Interviewer: The target is the DUF3467 domain-containing protein: MEPKQQQQINVELTEKESEGIYSNLALITHSPSEVIIDFCRVMPGVPKTKVYARIIMTPSHAKMLLNALDDNIKKFEAQFGQIKTYGKEDKGIGFQPRPGG

The starting minibinder is: MSEEDLERIISDLGRILEKEGKSLEEIARALEEALREIRSDGDFDEMNIVLEYRYGNRIYNVFLIIVKNEEGRFELEKAEIEEIQ

Predicted structure:
């Protein structure tokens, strides 16, 4: 009696796609039916930029991608240390309203 | 997004950069060109912008939010700029 074989999803990288796209600029917009991420590149001394990849997802898929990316980044930080992206932590001013205070 | 809106947004960004002690004219110019490239393609109410910009040995992270207000004009709602060590 053989076990039921699971369906495999094959992901293929052609030679062109294996080169990848460097992106340091992302523009994110949405409509009721779509989340659109435009990946661009800005380089010093290069006067023009363009959209190198426009990724269109359903809002549901975009939310799942957000969660997956967050999970992956948390693992990265556990191994290599915190990634600093913003300096907008209150400098000990913890100004938060308190009930009853 | 109209040309007037874009010019105002870029001017506001320039003031923020200078007020923060960061005179990075290339960041403002790069964002202007990116926004011109995409502005005729779409109608949007909010756009979140994430940029990592390397200049010499310095790296800057930029986070912007552009919103359409109740009058249909676009404004820079938020701008955060951080130099990474």
């Amino acid at each position: 009696m053989e076990p039921k074989q699971q369906q495999q999803i094959n992901v293929e990288l052609t030679e062109k796609e294996s080169e990848g796209i460097y992106s340091n600029l992302a523009l994110i917009t949405h409509s009721p039916s779509e989340v659109i991420i435009d990946f661009c590149r800005v380089m010093p001394g290069v006067p023009k930029t363009k959209v190198y990849a426009r990724i269109i997802m359903t809002p549901s898929h975009a939310k799942m991608l957000l969660n997956a990316l967050d999970d992956n980044i948390k693992k990265f930080e556990a191994q290599f240390g915190q990634i600093k992206t913003y300096g907008k932590e209150d400098k000990g001013i913890g100004f938060q309203p308190r009930p009853g205070g | 997004m109209s040309e007037e809106d874009l010019e105002r947004i870029i001017s506001d960004l320039g003031r923020i950069l200078e007020k923060e002690g960061k005179s990075l004219e290339e960041i403002a110019r790069a964002l202007e060109e990116a926004l011109r490239e995409i502005r005729s393609d779409g109608d949007f109410d909010e756009m979140n912008i994430v940029l990592e910009y390397r200049y010499g040995n310095r790296i800057y992270n930029v986070f912007l939010i552009i919103v359409k207000n109740e009058e249909g004009r676009f404004e820079l709602e938020k701008a955060e700029i951080e130099e990474i060590q």

Designer: Every structure and binding effect described here is a computed prediction, not a laboratory measurement.

Interviewer: What does the first round's mutation, Asn61Ala in the binder's second strand, do?

Designer: The design ranks about the same. Asn61 rests against target Thr85, while alanine keeps no consistent contact, so that interaction seems dispensable. The starting design remains the incumbent, the best so far and the basis for the next round.

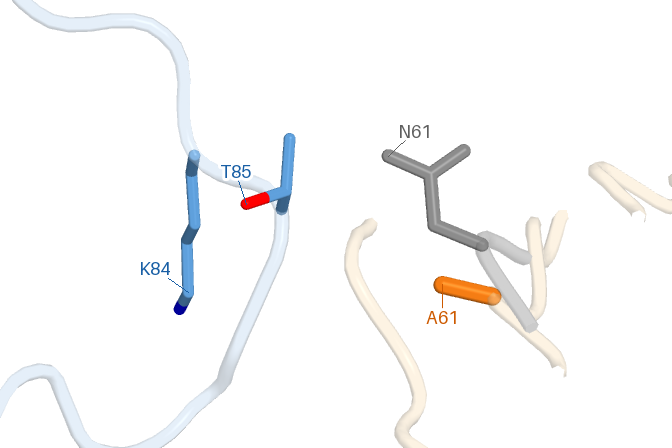
Asn61Ala beside target Lys84 and Thr85, with the old side chain gray, the new one orange and target residues blue. In every panel, a dashed line is a polar contact in that particular model; the description keeps to bonds found in a majority of the models.

Interviewer: And Phe44Asn, in the loop before the binder's first strand?

Designer: It is predicted to diminish binding and is dropped. Both side chains lie against target Thr29, so the difference may be in the quality of the contact. An aromatic ring can cover threonine's methyl group better than a small polar amide can.

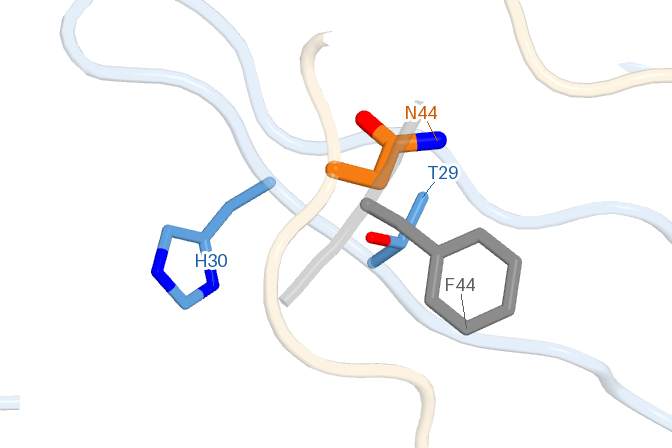
Phe44Asn with target Thr29 and His30.

Interviewer: How does Glu33Ser, in the second helix, fare?

Designer: It ranks higher and becomes the incumbent. Glutamate only grazes target Pro47, Lys48 and Thr49, whereas serine hydrogen-bonds to the backbone of that threonine. Binder Glu26 also gains a hydrogen bond to the backbone of target Gly45, and binder Ala34 and Glu37 settle against target Leu27 and Val51, respectively. The shorter side chain probably lets the helix sit closer to the target loop.

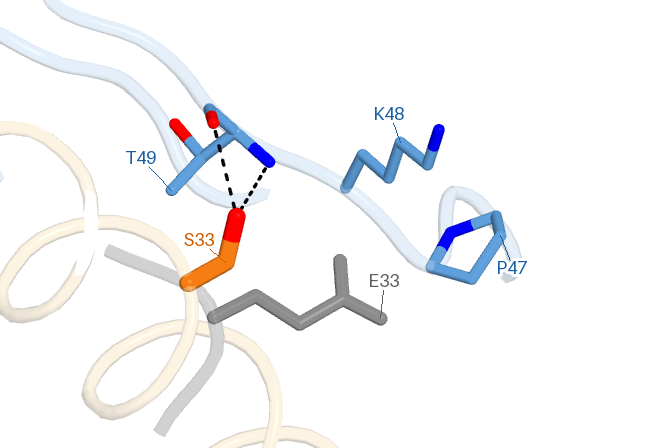
Glu33Ser with target Pro47, Lys48 and Thr49.

Interviewer: What about Ala30Glu in that helix, together with Ile84Gln in the third strand?

Designer: The modelled interface deteriorates, so neither is kept. Glu30 still meets target Val42, but Gln84 trades isoleucine's packing against target Thr85 for a faint contact with target Lys84. Binder Glu26 and Glu37 lose their hydrogen bonds to the target backbone, and binder Ala34 leaves target Leu27. Glutamate may crowd the helix away, though either mutation could be responsible.

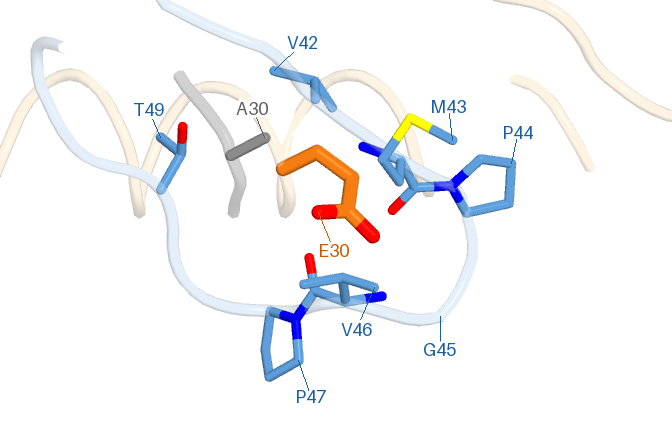
Ala30Glu with target Val42 through Pro47, and Thr49.

Interviewer: Suppose Phe63Tyr in the second strand comes with Glu83Asn in the third?

Designer: The ranking holds level, and the incumbent stays. Both original residues merely brush the target around Tyr86, and neither replacement keeps a lasting contact. Binder Tyr53 gains packing against target Pro44, without evident benefit.

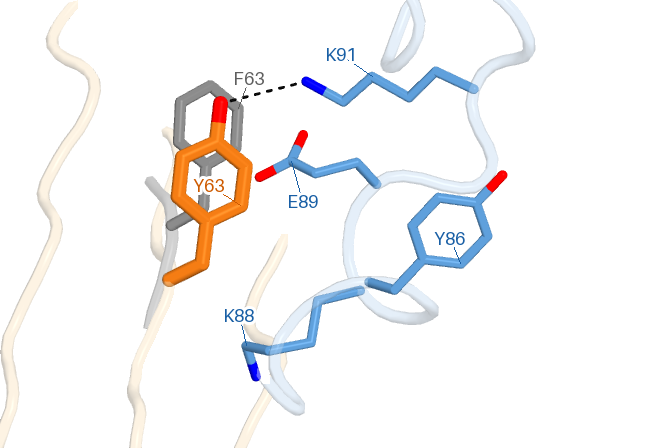
Phe63Tyr with target Tyr86, Lys88, Glu89 and Lys91.

Interviewer: What follows from Met47Ser in the first strand and Glu80Tyr in the third?

Designer: The design ranks far lower and is discarded. The binder can no longer be placed reliably on the target, so there are no new contacts to interpret. In the incumbent, Met47 lies across target Leu27 and Thr29, while Glu80 just skims target Tyr86. Losing methionine's long nonpolar side chain is the likelier cause, but this pair cannot establish that.

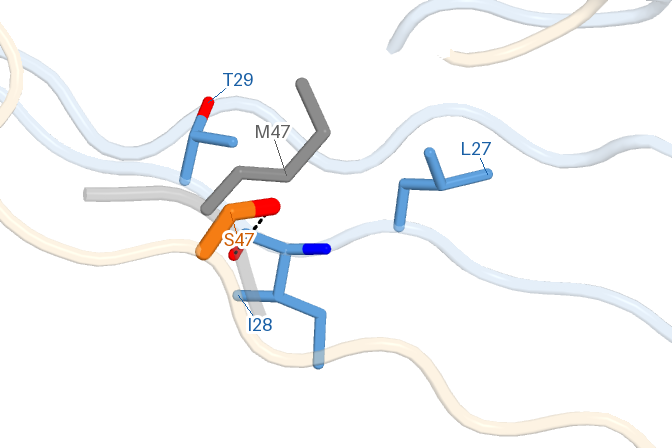
Met47Ser with target Leu27, Ile28 and Thr29.

Interviewer: And Phe63Tyr by itself?

Designer: Predicted binding is essentially unchanged, so phenylalanine stays. Its marginal contact with target Tyr86 fades with tyrosine, whose added hydroxyl apparently finds no useful partner.

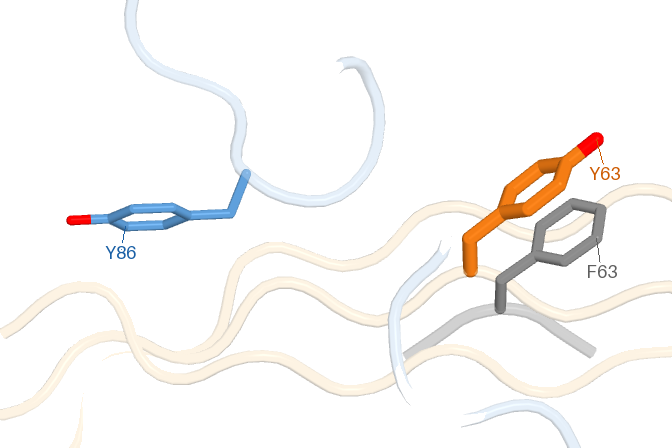
Phe63Tyr with target Tyr86.

Interviewer: How about reversing a charge in the third strand, with Lys78Glu?

Designer: It ranks alongside the incumbent and is not adopted. Lysine has no regular partner on the target, and glutamate only brushes target Phe95. Binder Glu26 loses its hydrogen bond to target Gly45, and binder Ala34 its contact with target Leu27, suggesting that neither interaction is essential.

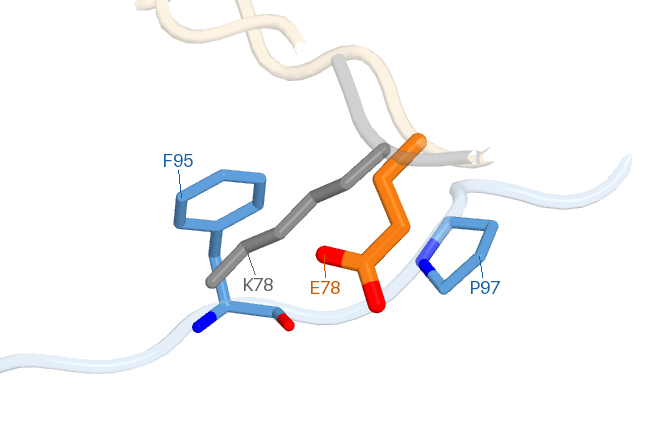
Lys78Glu with target Phe95 and Pro97.

Interviewer: The next round pairs Ala30Ile in the second helix with Asn48Asp in the first strand. What happens?

Designer: Together they are predicted to diminish binding, and both are dropped. Ile30 still touches target Val42, and Asp48 keeps the backbone pairing with target Ile28. Binder Glu82 gains a hydrogen bond to the backbone of target Gly87, but binder Glu37 loses its hold on target Lys50 and Val51. Bulk at binder position 30 is again a suspect, although the new charge at 48 could also matter.

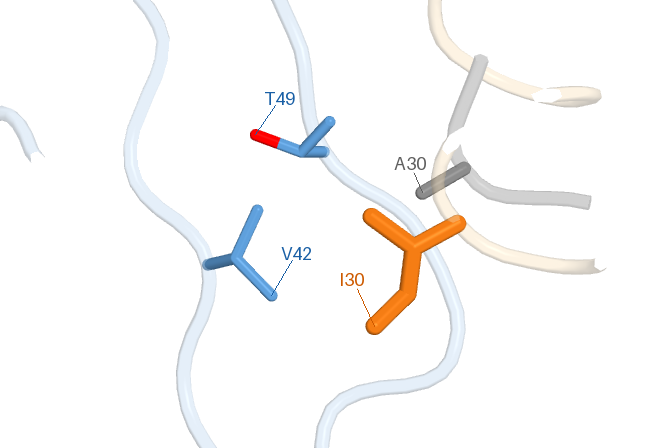
Ala30Ile with target Val42 and Thr49.

Interviewer: What of Glu52Met in the first strand, with Phe63Leu in the second?

Designer: That design ranks lower, leaving the incumbent in place. Met52 preserves the backbone hydrogen bonding to target Asn24, and Leu63 grazes target Tyr86 as phenylalanine does. However, the binder changes position, and its Val50 no longer packs against target Ala26. The paired strands may fit less snugly, but the contacts do not reveal which mutation causes that.

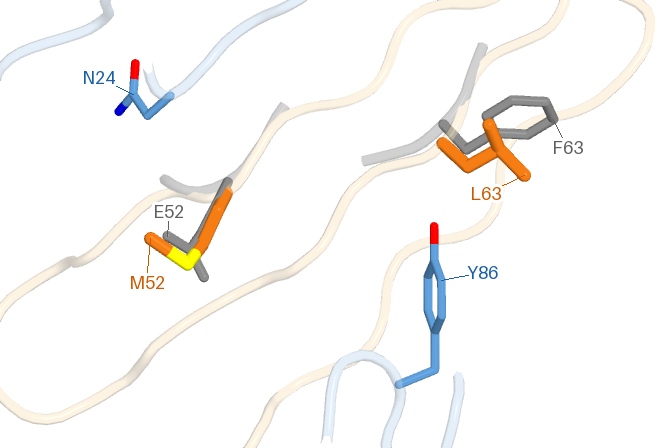
Glu52Met and Phe63Leu with target Asn24 and Tyr86.

Interviewer: How does Asn61Ala do now that the binder carries Ser33?

Designer: There is no real change in rank, and it is not kept. Asparagine's hydrogen bond to the backbone of target Thr85 gives way to alanine resting on target Tyr86, while the backbone of binder Glu46 gains a hydrogen bond to target Thr29. These exchanges may roughly cancel.

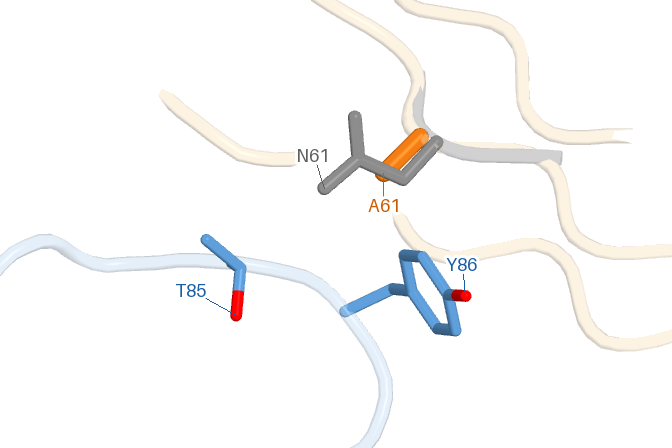
Asn61Ala with target Thr85 and Tyr86.

Interviewer: And Ala30Gly with Ile38Val, both in the second helix?

Designer: The modelled interface improves, and both join Ser33 in the new incumbent. Gly30 only skims target Val42 and Thr49, where alanine packs against the valine. Val38 retains isoleucine's contacts with target Leu27 and Asp38 but gives up target Val51. The binder resettles, bringing its Tyr53 and Tyr55 against target Pro44, while its Glu37 loses the hydrogen bond to the backbone of target Val51.

Interviewer: Why would smaller side chains help?

Designer: They may allow a seating in which the aromatic rings reach the proline, whose ring makes a good packing partner. Neither mutation appears alone, so the credit belongs to the pair.

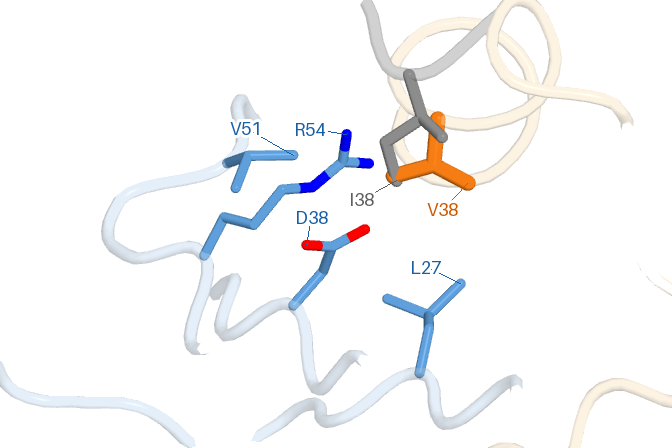
Ile38Val with target Leu27, Asp38, Val51 and Arg54.

Interviewer: On that incumbent, what do Asn61Ala and Phe63Tyr do together?

Designer: They leave the ranking about where it is, and neither carries forward. Asn61 lightly contacts target Lys84 and Thr85, and Phe63 has no stable partner. Both replacements sit against target Tyr86, so extra contact there does not necessarily make a better design.

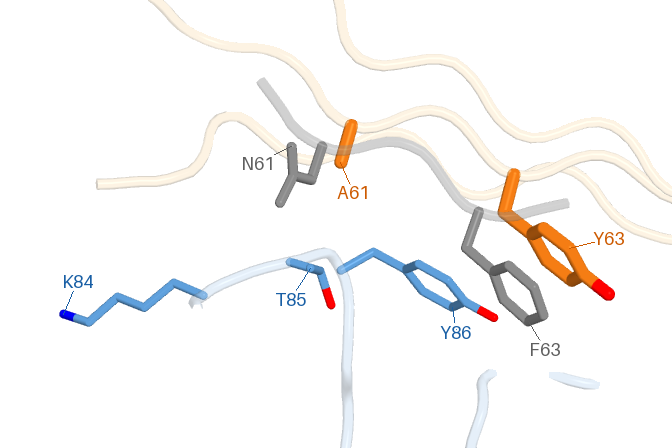
Asn61Ala and Phe63Tyr with target Lys84, Thr85 and Tyr86.

Interviewer: Back in the second helix, what about Ser33Met and Glu37Ile?

Designer: The pair ranks lower and is set aside. Met33 lies against target Pro47 and Lys48 but lacks serine's hydrogen bond to target Thr49. Ile37 only grazes target Thr49 through Val51, whereas glutamate lies along target Lys50 and offers an opposite charge. This loop seems to prefer polar partners here, though the two effects cannot be separated.

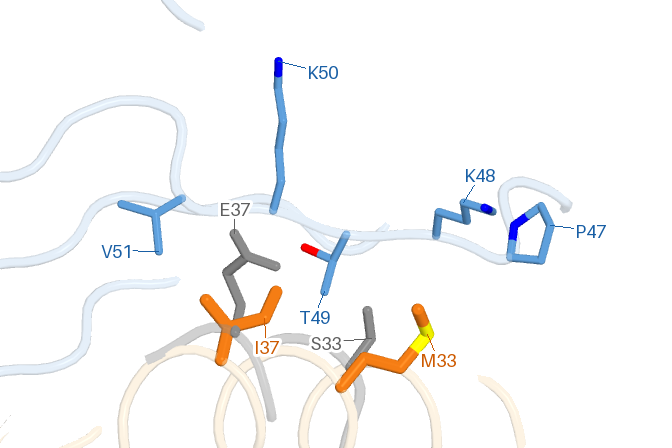
Ser33Met and Glu37Ile with target Pro47 through Val51.

Interviewer: How does Lys78Glu fare on this incumbent?

Designer: It has no clear effect on predicted binding, so lysine remains. A glancing contact with target Lys91 is replaced by one with target Phe95. The position is probably too peripheral for its charge to count.

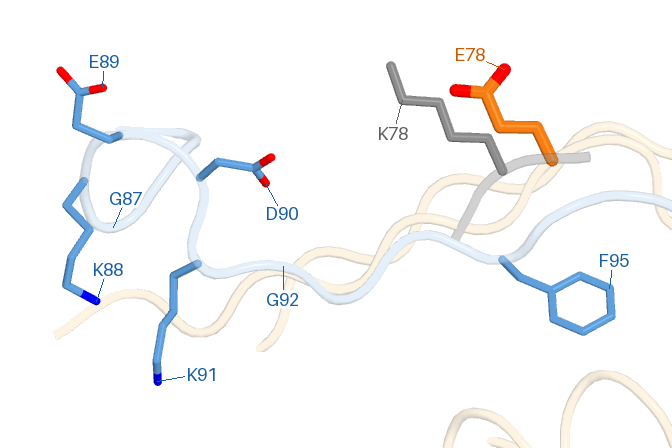
Lys78Glu with target Gly87 through Gly92, and Phe95.

Interviewer: And if Phe63Tyr accompanies Lys78Glu?

Designer: The result is roughly a tie, and the incumbent stands. Neither new side chain engages the target consistently, and losing lysine's faint contact with target Lys91 has no apparent cost. That agrees with each mutation's neutral result alone.

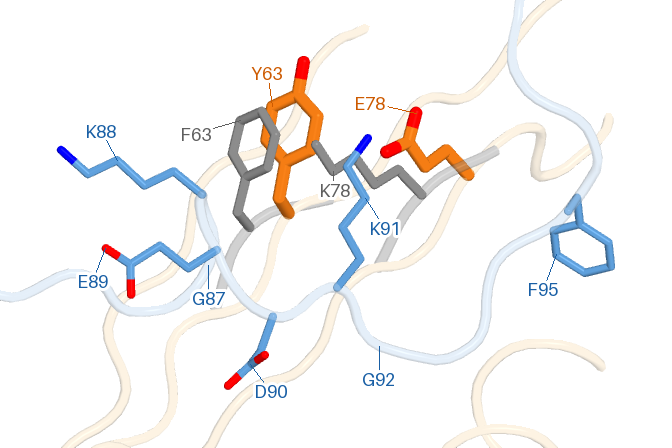
Lys78Glu and Phe63Tyr with target Gly87 through Gly92, and Phe95.

Interviewer: What does Asn61Ala do alone, with binder Gly30 and Val38 present?

Designer: The modelled interface is no better or worse, so asparagine stays. Alanine exchanges light contacts with target Lys84 and Thr85 for packing against target Tyr86. The binder also moves, and its Asp41 meets target Arg54. In every background tried, the amide appears unnecessary.

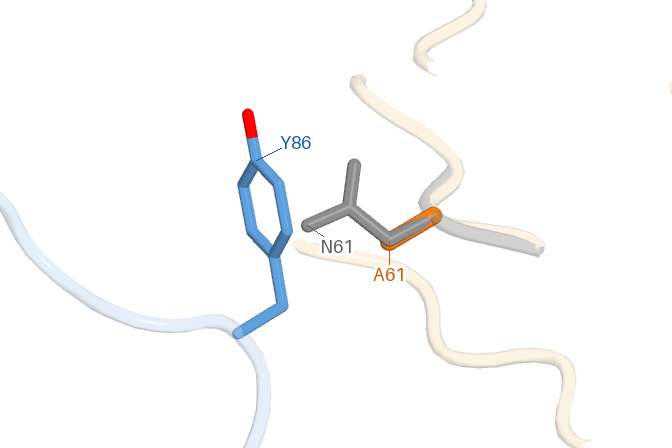
Asn61Ala with target Tyr86, the old binder overlaid on the new pose.

Interviewer: What comes of Lys19Arg in the first helix and Arg39Ala in the second?

Designer: The design ranks much like the incumbent and does not replace it. Neither position holds on to the target before or after mutation, which plausibly explains why even removing a charge makes so little difference.

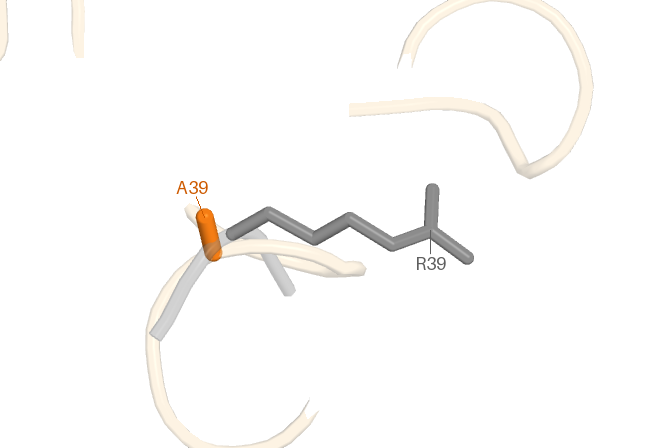
Arg39Ala, with no target residue near enough to draw.

Interviewer: And Glu52Thr in the first strand, with Val62Leu in the second?

Designer: Predicted binding stays about level, and neither is adopted. Although the binder shifts, Thr52 maintains the backbone hydrogen bonding to target Asn24, and binder position 62 has no sustained target contact either way. Backbone bonds need no particular side chain, but the lower-ranked design containing Met52 also keeps them, so they are no guarantee of a good fit.

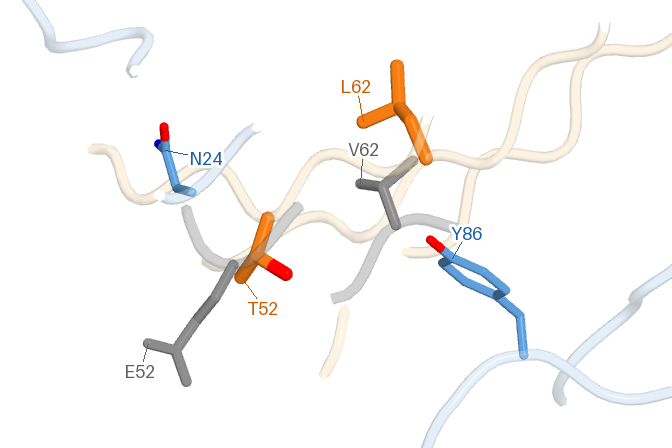
Glu52Thr and Val62Leu with target Asn24 and Tyr86.

Interviewer: Which design is best overall?

Designer: The one carrying Ala30Gly, Glu33Ser and Ile38Val. It ranks far higher than the start, and its interface is predicted with confidence. Its sequence is: MSEEDLERIISDLGRILEKEGKSLEEIARGLESALREVRSDGDFDEMNIVLEYRYGNRIYNVFLIIVKNEEGRFELEKAEIEEIQ

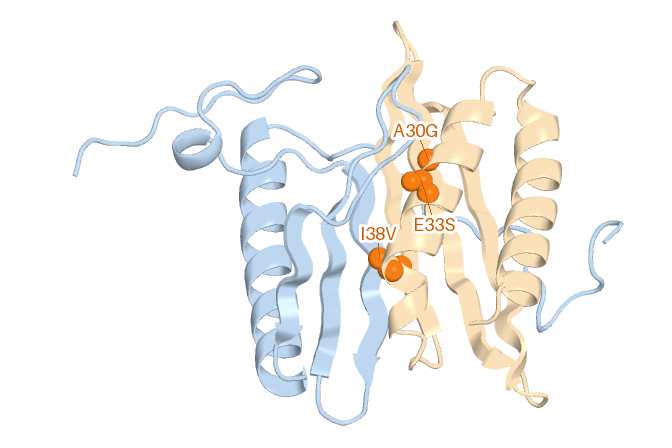
The whole final complex, with the target pale blue, the binder pale orange and side chains that differ from the start as orange spheres.

Interviewer: So what does this target want from a binder?

Designer: The predictions favor a binder strand that pairs with the target's own, with binder Asn48, Val50 and Glu52 bonding backbone to backbone with target Ile28, Ala26 and Asn24. Nonpolar side chains surround that pairing. Binder Phe44, Met47, Ile49 and Val38 cover the patch formed by target Leu27 and Thr29, while binder Leu31 and Leu51 meet target Leu25. The aromatic rings of binder Tyr53 and Tyr55 rest on target Pro44.

Along the second helix, they favor compact residues: a hydrogen-bonding serine at 33, the only gain traced to a single mutation, and glycine at 30 combined with valine at 38. Charged residues complete the modelled interface, with binder Glu26 bonding to the backbone of target Gly45, binder Glu37 lying against target Lys50, and binder Asp12 forming a salt bridge with target Arg98.

They disfavor a small polar replacement for binder Phe44. On the less certain evidence of paired mutations, they also argue against one for Met47, against bulk at binder position 30, and against nonpolar replacements at 33 and 37. The changes tried at binder positions 61, 63 and 78 bring no predicted gain, so the priorities are the strand pairing, its nonpolar cover and a helix that fits closely against the target loop.